Nanobody mutations against a DUF1450 domain protein

The surface covered by this nanobody consisted of a stretch of β-strand, the loops near it and parts of the neighbouring helices. It was rich in glutamate, with a few hydrophobic side chains in between. The target was a DUF1450 domain-containing protein from a Bacillota bacterium. All structures and binding predictions here came from computation, and none was measured.

Target sequence: MEVLFCRENLAMMGREALEKLMQIDNSPLRIQEVKCIIACSECATHHIARFNGQLVVAETAAELVKEILTLAGLDKN

Starting nanobody (VHH) sequence: QVQLQESGGGLVQAGGSLRLSCTVSGRTSSRYTNGWFRQAAGKGREFVAAMWSSGDRAYHTDSVKGRFTISKDSAKNTMYLQMNSLKPEDTAVYYCAHGEGRAISENEETYKNWGQGTQVTVSS

Co-folded model of the target and the binder:
């Protein structure tokens, strides 16, 4: 399972979501930072990532993390 | 518990329009995402559109972009799907969906609560 973060989005919105995902022990998630080629409003105003190529857009870092964990089947609920 | 009820489905001629409604009850959070999915006979359920509870972020799948518009009326706790320029390929059961938090994705797992569905049939 792959999670891609945009470097420009992390610079604008902070690194909290990436750092929280990186702290998961024995995680099946492969977390990478890539250069964002698209300078869009999501990159400047929202937290974004790709989970297995699918775009996820969230208003907060916590909501992005929760959503990625849900998609990965790593939430306990 | 969040409960969802769709209405507004029916039979319509190709090129026609319908507006689907979804009434949401039992919600305890101001931070949520509502969406529409559809399922044609013999196929999997597919994403149509979604929006955040604030109404300032909406996303439509490419096949409906420009024809369908998701919207809401916060005073009525109601979400809408305006469907214009309908095609026979749009024939499906349409489901409204509700997920916790302001996060949009096309995956069904994002959405924990679902309505019963309303049939839309588009004849040629």
């Amino acid at each position: 399972m792959e999670v891609l973060f945009c470097r420009e989005n992390l610079a604008m919105m902070g690194r909290e979501a990436l750092e929280k995902l990186m702290q998961i022990d024995n995680s099946p998630l492969r977390i990478q930072e890539v250069k964002c080629i698209i300078a869009c409003s999501e990159c400047a105003t929202h937290h974004i990532a790709r989970f297995n190529g699918q775009l996820v857009v969230a208003e907060t870092a916590a909501e992005l993390v929760k959503e990625i964990l849900t998609l990965a089947g790593l939430d306990k609920n | 518990q969040v409960q969802l009820q769709e209405s507004g489905g029916g039979l319509v001629q190709a090129g026609g329009s319908l507006r689907l409604s979804c009434t949401v009850s039992g919600r305890t959070s101001s931070r949520y995402t509502n969406g529409w999915f559809r399922q044609a006979a013999g196929k999997g359920r597919e994403f149509v559109a979604a929006m955040w509870s604030s109404g300032d972020r909406a996303y439509h799948t490419d096949s409906v972009k420009g024809r369908f518009t998701i919207s809401k009326d916060s005073a009525k706790n109601t979400m809408y799907l305006q469907m214009n320029s309908l095609k026979p390929e749009d024939t499906a059961v349409y489901y409204c969906a509700h997920g916790e938090g302001r996060a949009i994705s096309e995956n069904e797992e994002t959405y924990k609560n679902w309505g019963q569905g309303t049939q839309v049939t588009v004849s040629s």

Numbering runs sequentially along each chain, with no antibody scheme, and mutations always refer to the binder. In the starting model, binder W52 in CDR2 lay against target H46, V57, A58 and E59, while I104 in CDR3 made a backbone-to-backbone hydrogen bond with target V57. Each variant was compared with the parent sequence, meaning the best design up to that point.

1. R31F in CDR1 with R57Y in CDR2 was predicted to diminish binding. R31 had formed salt bridges with target E59 and E63, and R57 with target E42. The variant had no reliable pose. Removing two positive charges facing an acidic surface was a plausible cause, though neither mutation was tested alone.

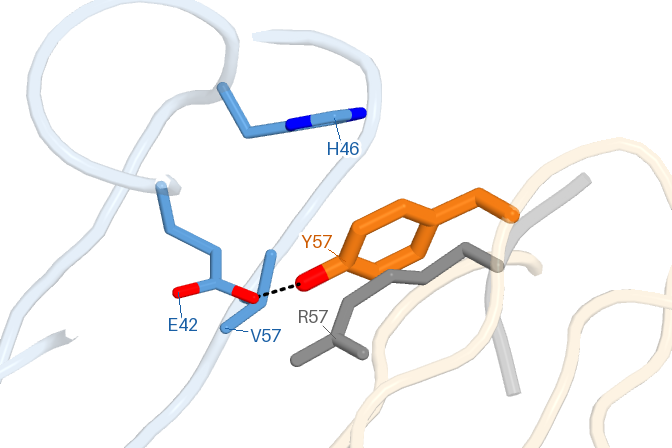
R57Y with target E42, H46 and V57, showing the old side chain in gray, the new one in orange and target residues in blue. Throughout, dashed lines are the polar contacts of just the one model drawn; a bond that most other predictions lack is treated as absent in the text.

2. The variant with G55S in CDR2 and G99R in CDR3 was expected to be a much weaker binder. Neither glycine had touched the target consistently, and the variant could not be placed with confidence, so the contacts offered no explanation.

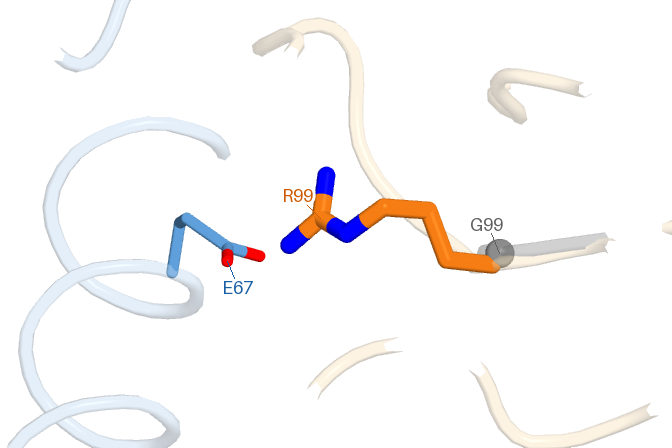
G99R near target E67, with the variant overlaid on the earlier pose.

3. S105N in CDR3 was predicted to diminish binding sharply. The serine had only brushed target Q54, L55, V56, E67 and L71. No dependable pose emerged, and such light contacts did not account for so large a drop.

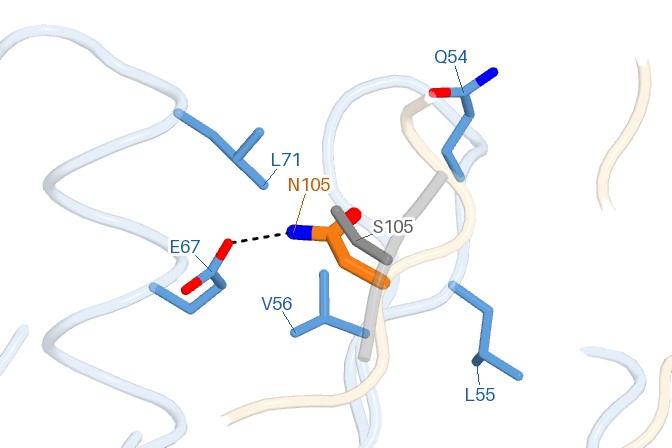
S105N with target Q54, L55, V56, E67 and L71.

4. Combining W52Y with S105N gave what was expected to be a far weaker binder. The tryptophan had packed against target H46 and V57 through E59, and the variant's placement was uncertain. Since S105N alone had already caused a large drop, this said little about tyrosine.

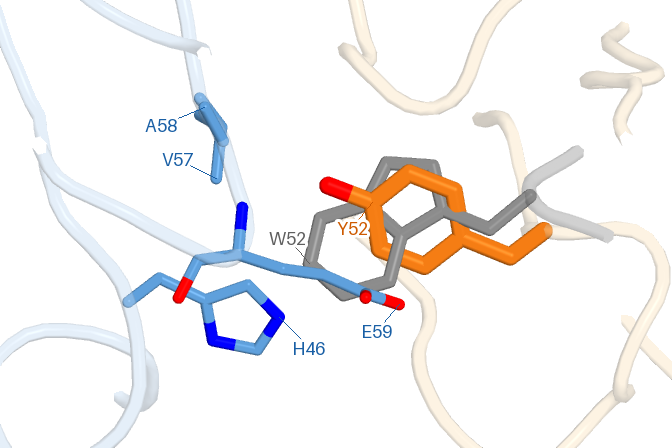
W52Y with target H46, V57, A58 and E59.

5. G55S, together with G101S and E106D in CDR3, was predicted to boost binding. Where the glycines had offered little, S55 hydrogen-bonded to target E59 and S101 to target E67, as suits hydroxyls facing carboxylates. E106 had grazed target Q54, whereas the shorter D106 packed against target L55 and hydrogen-bonded to its backbone.

   The pose also shifted. Binder S54 gained a hydrogen bond to target E59, and binder R57 traded its salt bridge with target E42 for one with E59, plus a hydrogen bond to the T45 backbone. Binder E100 lost its salt bridge with target K66, and R102 its backbone bond with target E59. No single mutation could be credited, and all three entered the parent sequence.

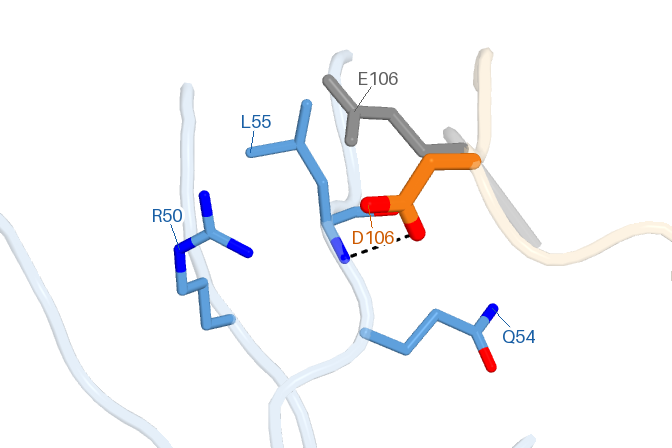
E106D with target R50, Q54 and L55, with the old binder overlaid on the new pose.

6. R57L was predicted to diminish binding greatly. The arginine had hydrogen-bonded to target H46 and the T45 backbone and formed a salt bridge with target E59. Leucine can do none of this, which probably explained why the model no longer settled on a pose.

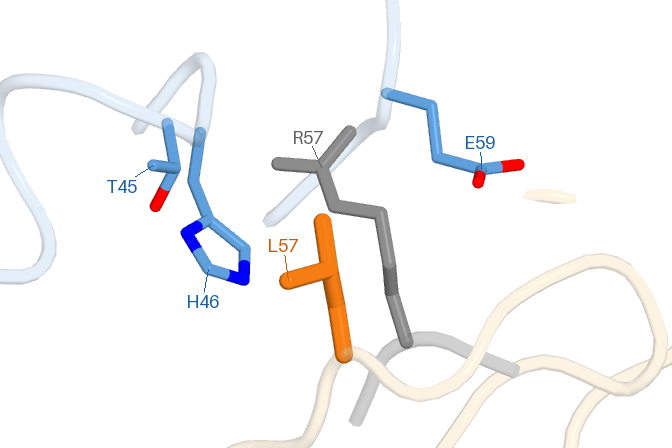
R57L with target T45, H46 and E59.

7. With W52Y in CDR2 and T110Q in CDR3, the nanobody was expected to be a stronger binder. Y52 kept the tryptophan's packing and added hydrogen bonds to target H46 and the backbone of V57 and A58. Q110, like the threonine, touched the target only lightly, and binder H60 in the framework came to rest against target E42. The contacts pointed toward the tyrosine, an aromatic ring with a polar tip, although it was not isolated. Both mutations were kept.

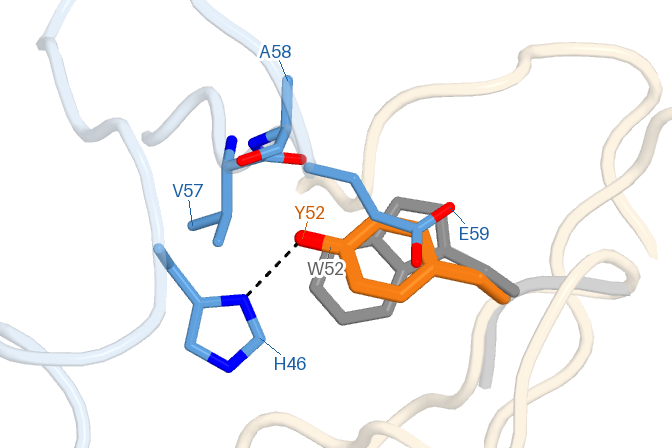
W52Y with target H46, V57, A58 and E59.

8. Three CDR3 mutations, A103L, S105D and N107F, were predicted to diminish binding severely. A103 had packed against target E67, S105 had hydrogen-bonded to the target L55 backbone, and N107 to target Q54. No trustworthy pose remained. Added bulk, a lost polar partner or a new negative charge near E67 could each have contributed.

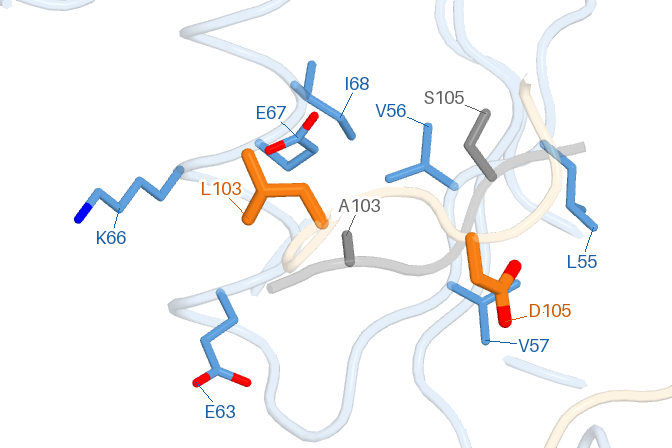
A103L and S105D with target L55, V56, V57, E63, K66, E67 and I68, with the variant overlaid on the earlier pose.

9. The R57Y and D106E variant was expected to be a much weaker binder, and its pose was unresolved. Tyrosine removed the charge that had paired with target E59. D106 had formed a salt bridge with target R50 and a hydrogen bond to the L55 backbone. Glutamate kept that charge, but its extra length may have spoiled the fit.

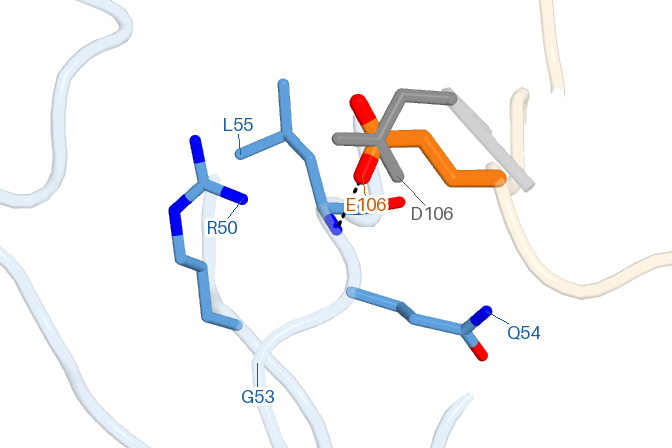
D106E with target R50, G53, Q54 and L55.

10. Changing CDR2 through Y52H, S54T and R57N was predicted to diminish binding heavily. All three original residues had contacted target E59, by packing, a hydrogen bond and a salt bridge respectively. The variant lacked a credible pose, perhaps because this whole cluster was disturbed at once.

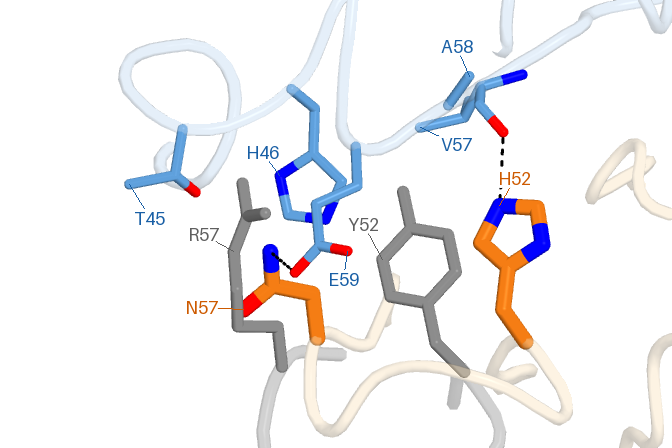
Y52H and R57N with target T45, H46, V57, A58 and E59.

11. S55R made for what was expected to be a far weaker binder. The serine had hydrogen-bonded to target E59. Arginine might seem a natural partner for glutamate, yet no convincing pose was found, suggesting that this position needed a small side chain more than a charge.

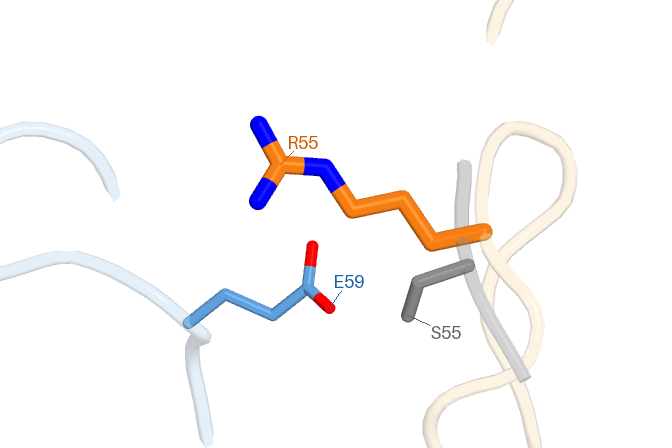
S55R with target E59.

12. D106M was predicted to diminish binding steeply, leaving the pose in doubt. Methionine could replace neither the aspartate's salt bridge with target R50 nor its side-chain hydrogen bond to the L55 backbone. Hydrophobic character alone apparently did not suit this spot, despite the neighbouring leucine.

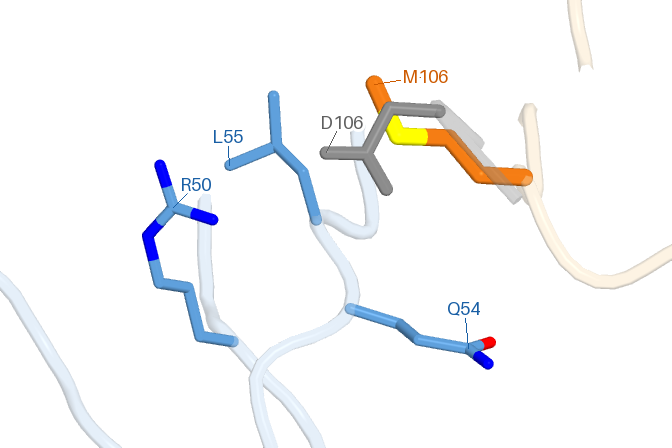
D106M with target R50, Q54 and L55.

13. S105N, applied to the current parent sequence, was predicted to boost binding. The serine's hydrogen bond to the target L55 backbone gave way to one from asparagine to target Q54, and binder D106 gained a backbone-to-backbone bond with L55. Binder Y52 lost its bond to the target V57 backbone, and binder H60 its packing on target E42. The mutation was retained. Its opposite result in variant 3 suggested that it depended on the intervening mutations, perhaps through the shifted pose.

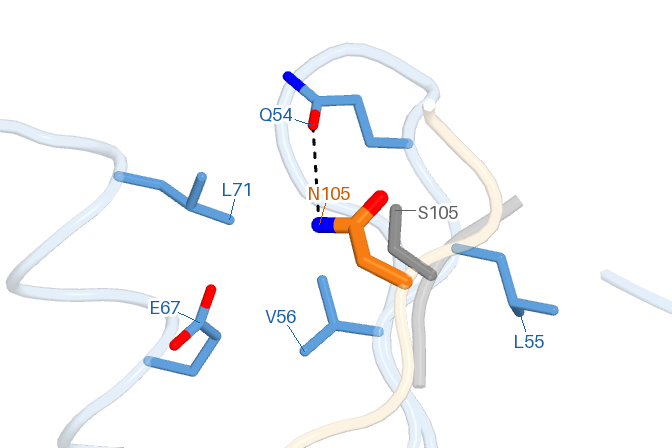
S105N with target Q54, L55, V56, E67 and L71.

14. The CDR3 pair G99R and R102P was expected to yield a stronger binder. R99 formed a salt bridge with target E67, where glycine had made no lasting contact. P102 packed against target E63 as the arginine had, and may have stiffened the loop. Binder I104 gained packing on target V57, and Q110 replaced N107 as a hydrogen-bond partner of target Q54. Both mutations joined the parent sequence, with their separate shares unknown.

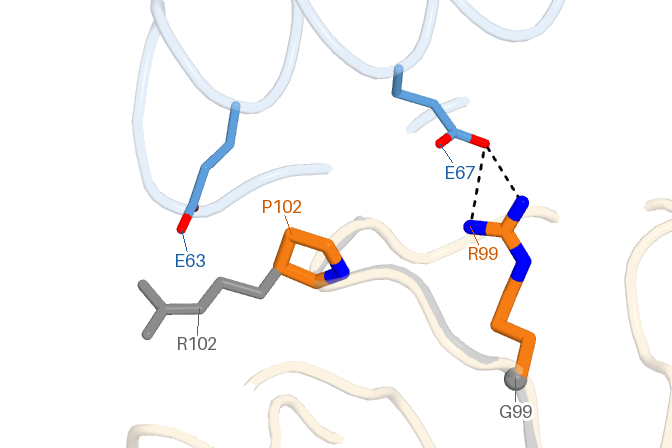
R102P and G99R with target E63 and E67.

15. Y52F, A103H and D106N together were predicted to diminish binding substantially. F52 still packed but, lacking a hydroxyl, lost the hydrogen bond to target H46. N106 stayed against target L55 without the backbone-to-backbone bond. H103 added hydrogen bonds to target E63 and E67, while binder A58, Y59 and H60 lost contacts with target H46 or E42. The new bonds evidently did not offset the losses.

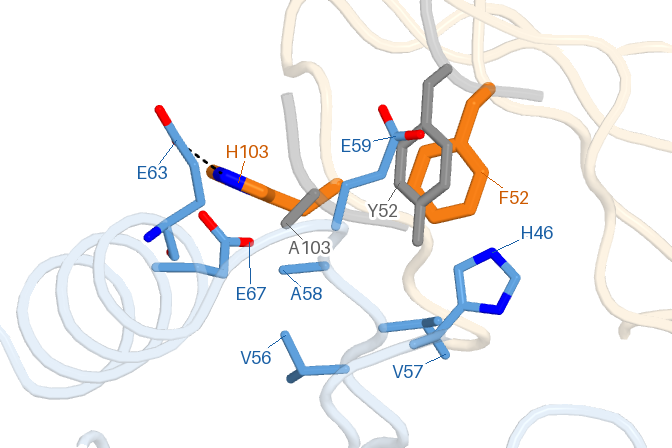
Y52F and A103H with target H46, V56, V57, A58, E59, E63 and E67.

16. The variant carrying Y52W and N105T was expected to be a weaker binder. Tryptophan packed in the same place but dropped the hydrogen bond to target H46, and T105 bonded to the target L55 backbone instead of Q54. Binder Y59 and H60 again lost contacts with target H46 and E42. This echoed the phenylalanine result and hinted that the Y52 hydroxyl helped seat that side of the interface.

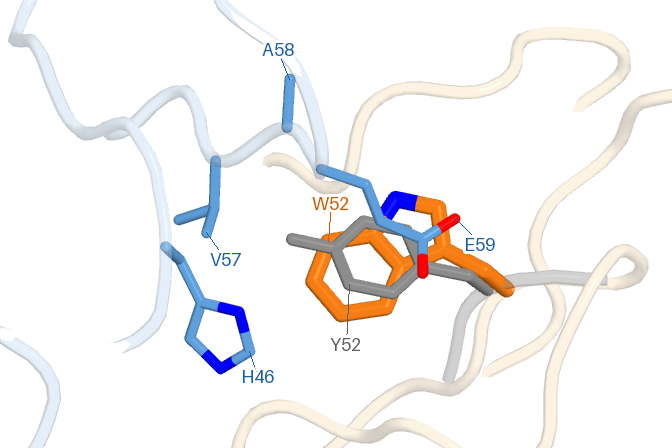
Y52W with target H46, V57, A58 and E59.

17. A103R was predicted to diminish binding. Alanine had simply packed against target E67, whereas arginine formed salt bridges with both E63 and E67, and binder N105 gained a hydrogen bond to E67. However, binder S101 lost its bond to target E67, and Q110 its bond to target Q54. The long side chain seemed to disrupt an arrangement worth more than the added charge pairs.

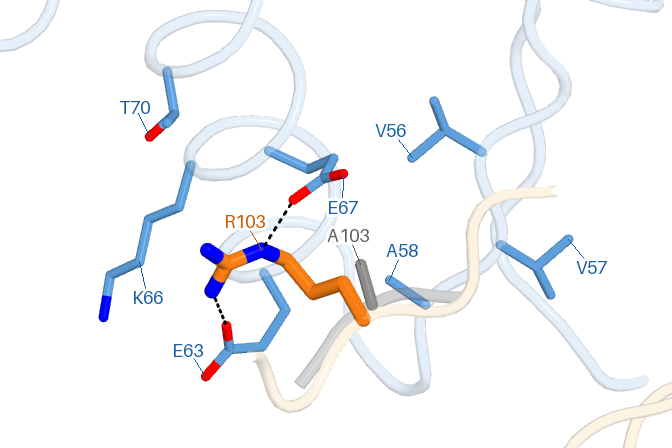
A103R with target V56, V57, A58, E63, K66, E67 and T70.

18. P102D, I104S and N105I produced what was expected to be a much weaker binder, with no well-defined pose. Aspartate put a negative charge where proline had met target E63, serine shrank the side chain covering target V57, and isoleucine could not hydrogen-bond to target Q54. Any of these might have been responsible.

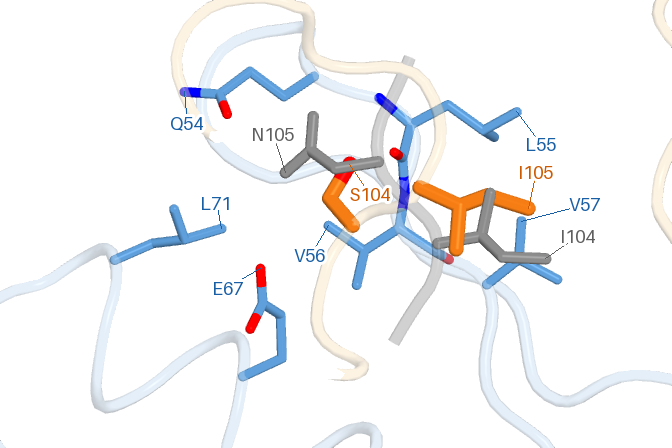
I104S and N105I with target Q54, L55, V56, V57, E67 and L71, with the variant overlaid on the earlier pose.

19. S55L, I104M and N105Q were predicted to diminish binding considerably. Leucine removed the hydroxyl that had bonded to target E59. Methionine and glutamine preserved the general chemistry facing target V57 and Q54 but changed shape and reach. Without a reliable pose, their effects could not be separated.

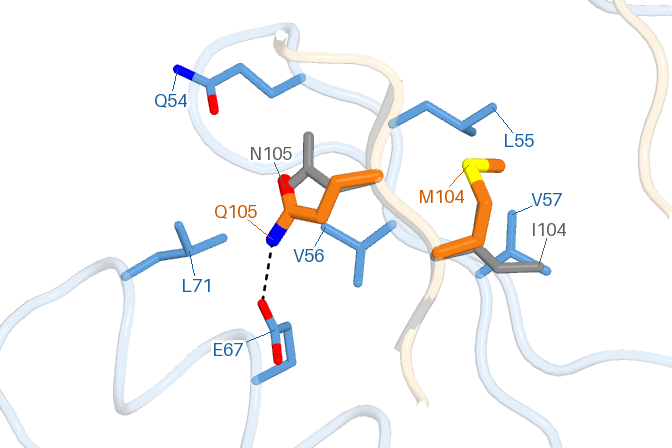
N105Q and I104M with target Q54, L55, V56, V57, E67 and L71.

The best design overall was variant 14, carrying W52Y, G55S, G99R, G101S, R102P, S105N, E106D and T110Q. It had a confidently modelled interface and was expected to be a much stronger binder than the starting nanobody.

Final sequence: QVQLQESGGGLVQAGGSLRLSCTVSGRTSSRYTNGWFRQAAGKGREFVAAMYSSSDRAYHTDSVKGRFTISKDSAKNTMYLQMNSLKPEDTAVYYCAHRESPAINDNEEQYKNWGQGTQVTVSS

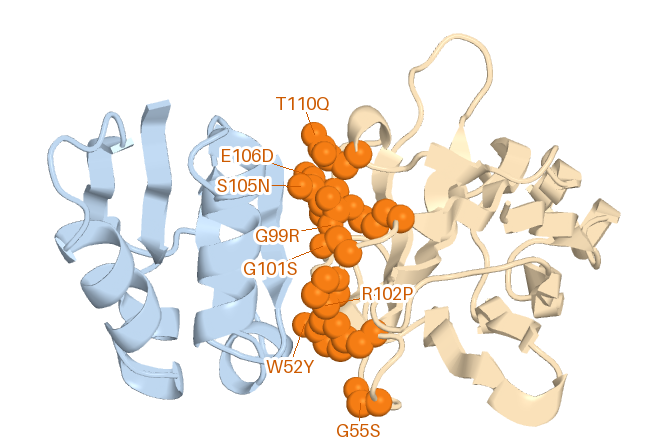
The whole final complex, with the target in pale blue, the binder in pale orange and side chains that differ from the start as orange spheres.

Around target T45, H46 and E59, the predictions favored a CDR2 with tyrosine at 52 to pack and hydrogen-bond, small serines at 54 and 55, and arginine at 57. Next to these, binder Y59 and framework residues H60 and K65 covered target E42.

Along the target strand from Q54 to V57, they favored backbone pairing through binder I104 and D106, with a branched hydrophobic side chain at 104, a short acidic one at 106, and amides at 105 and 110 facing Q54. Against the helix bearing target E63 and E67, the preferred set was arginine at 99, serine at 101, and compact proline and alanine at 102 and 103. Several of these preferences rested on mutations made together.

The predictions argued against removing binder R57, putting large side chains at 55 or 103, and making 106 hydrophobic. Although the surface was acidic, added arginine was unfavorable at both 55 and 103, so positive charge appeared useful only where it fitted the surrounding hydrogen bonds.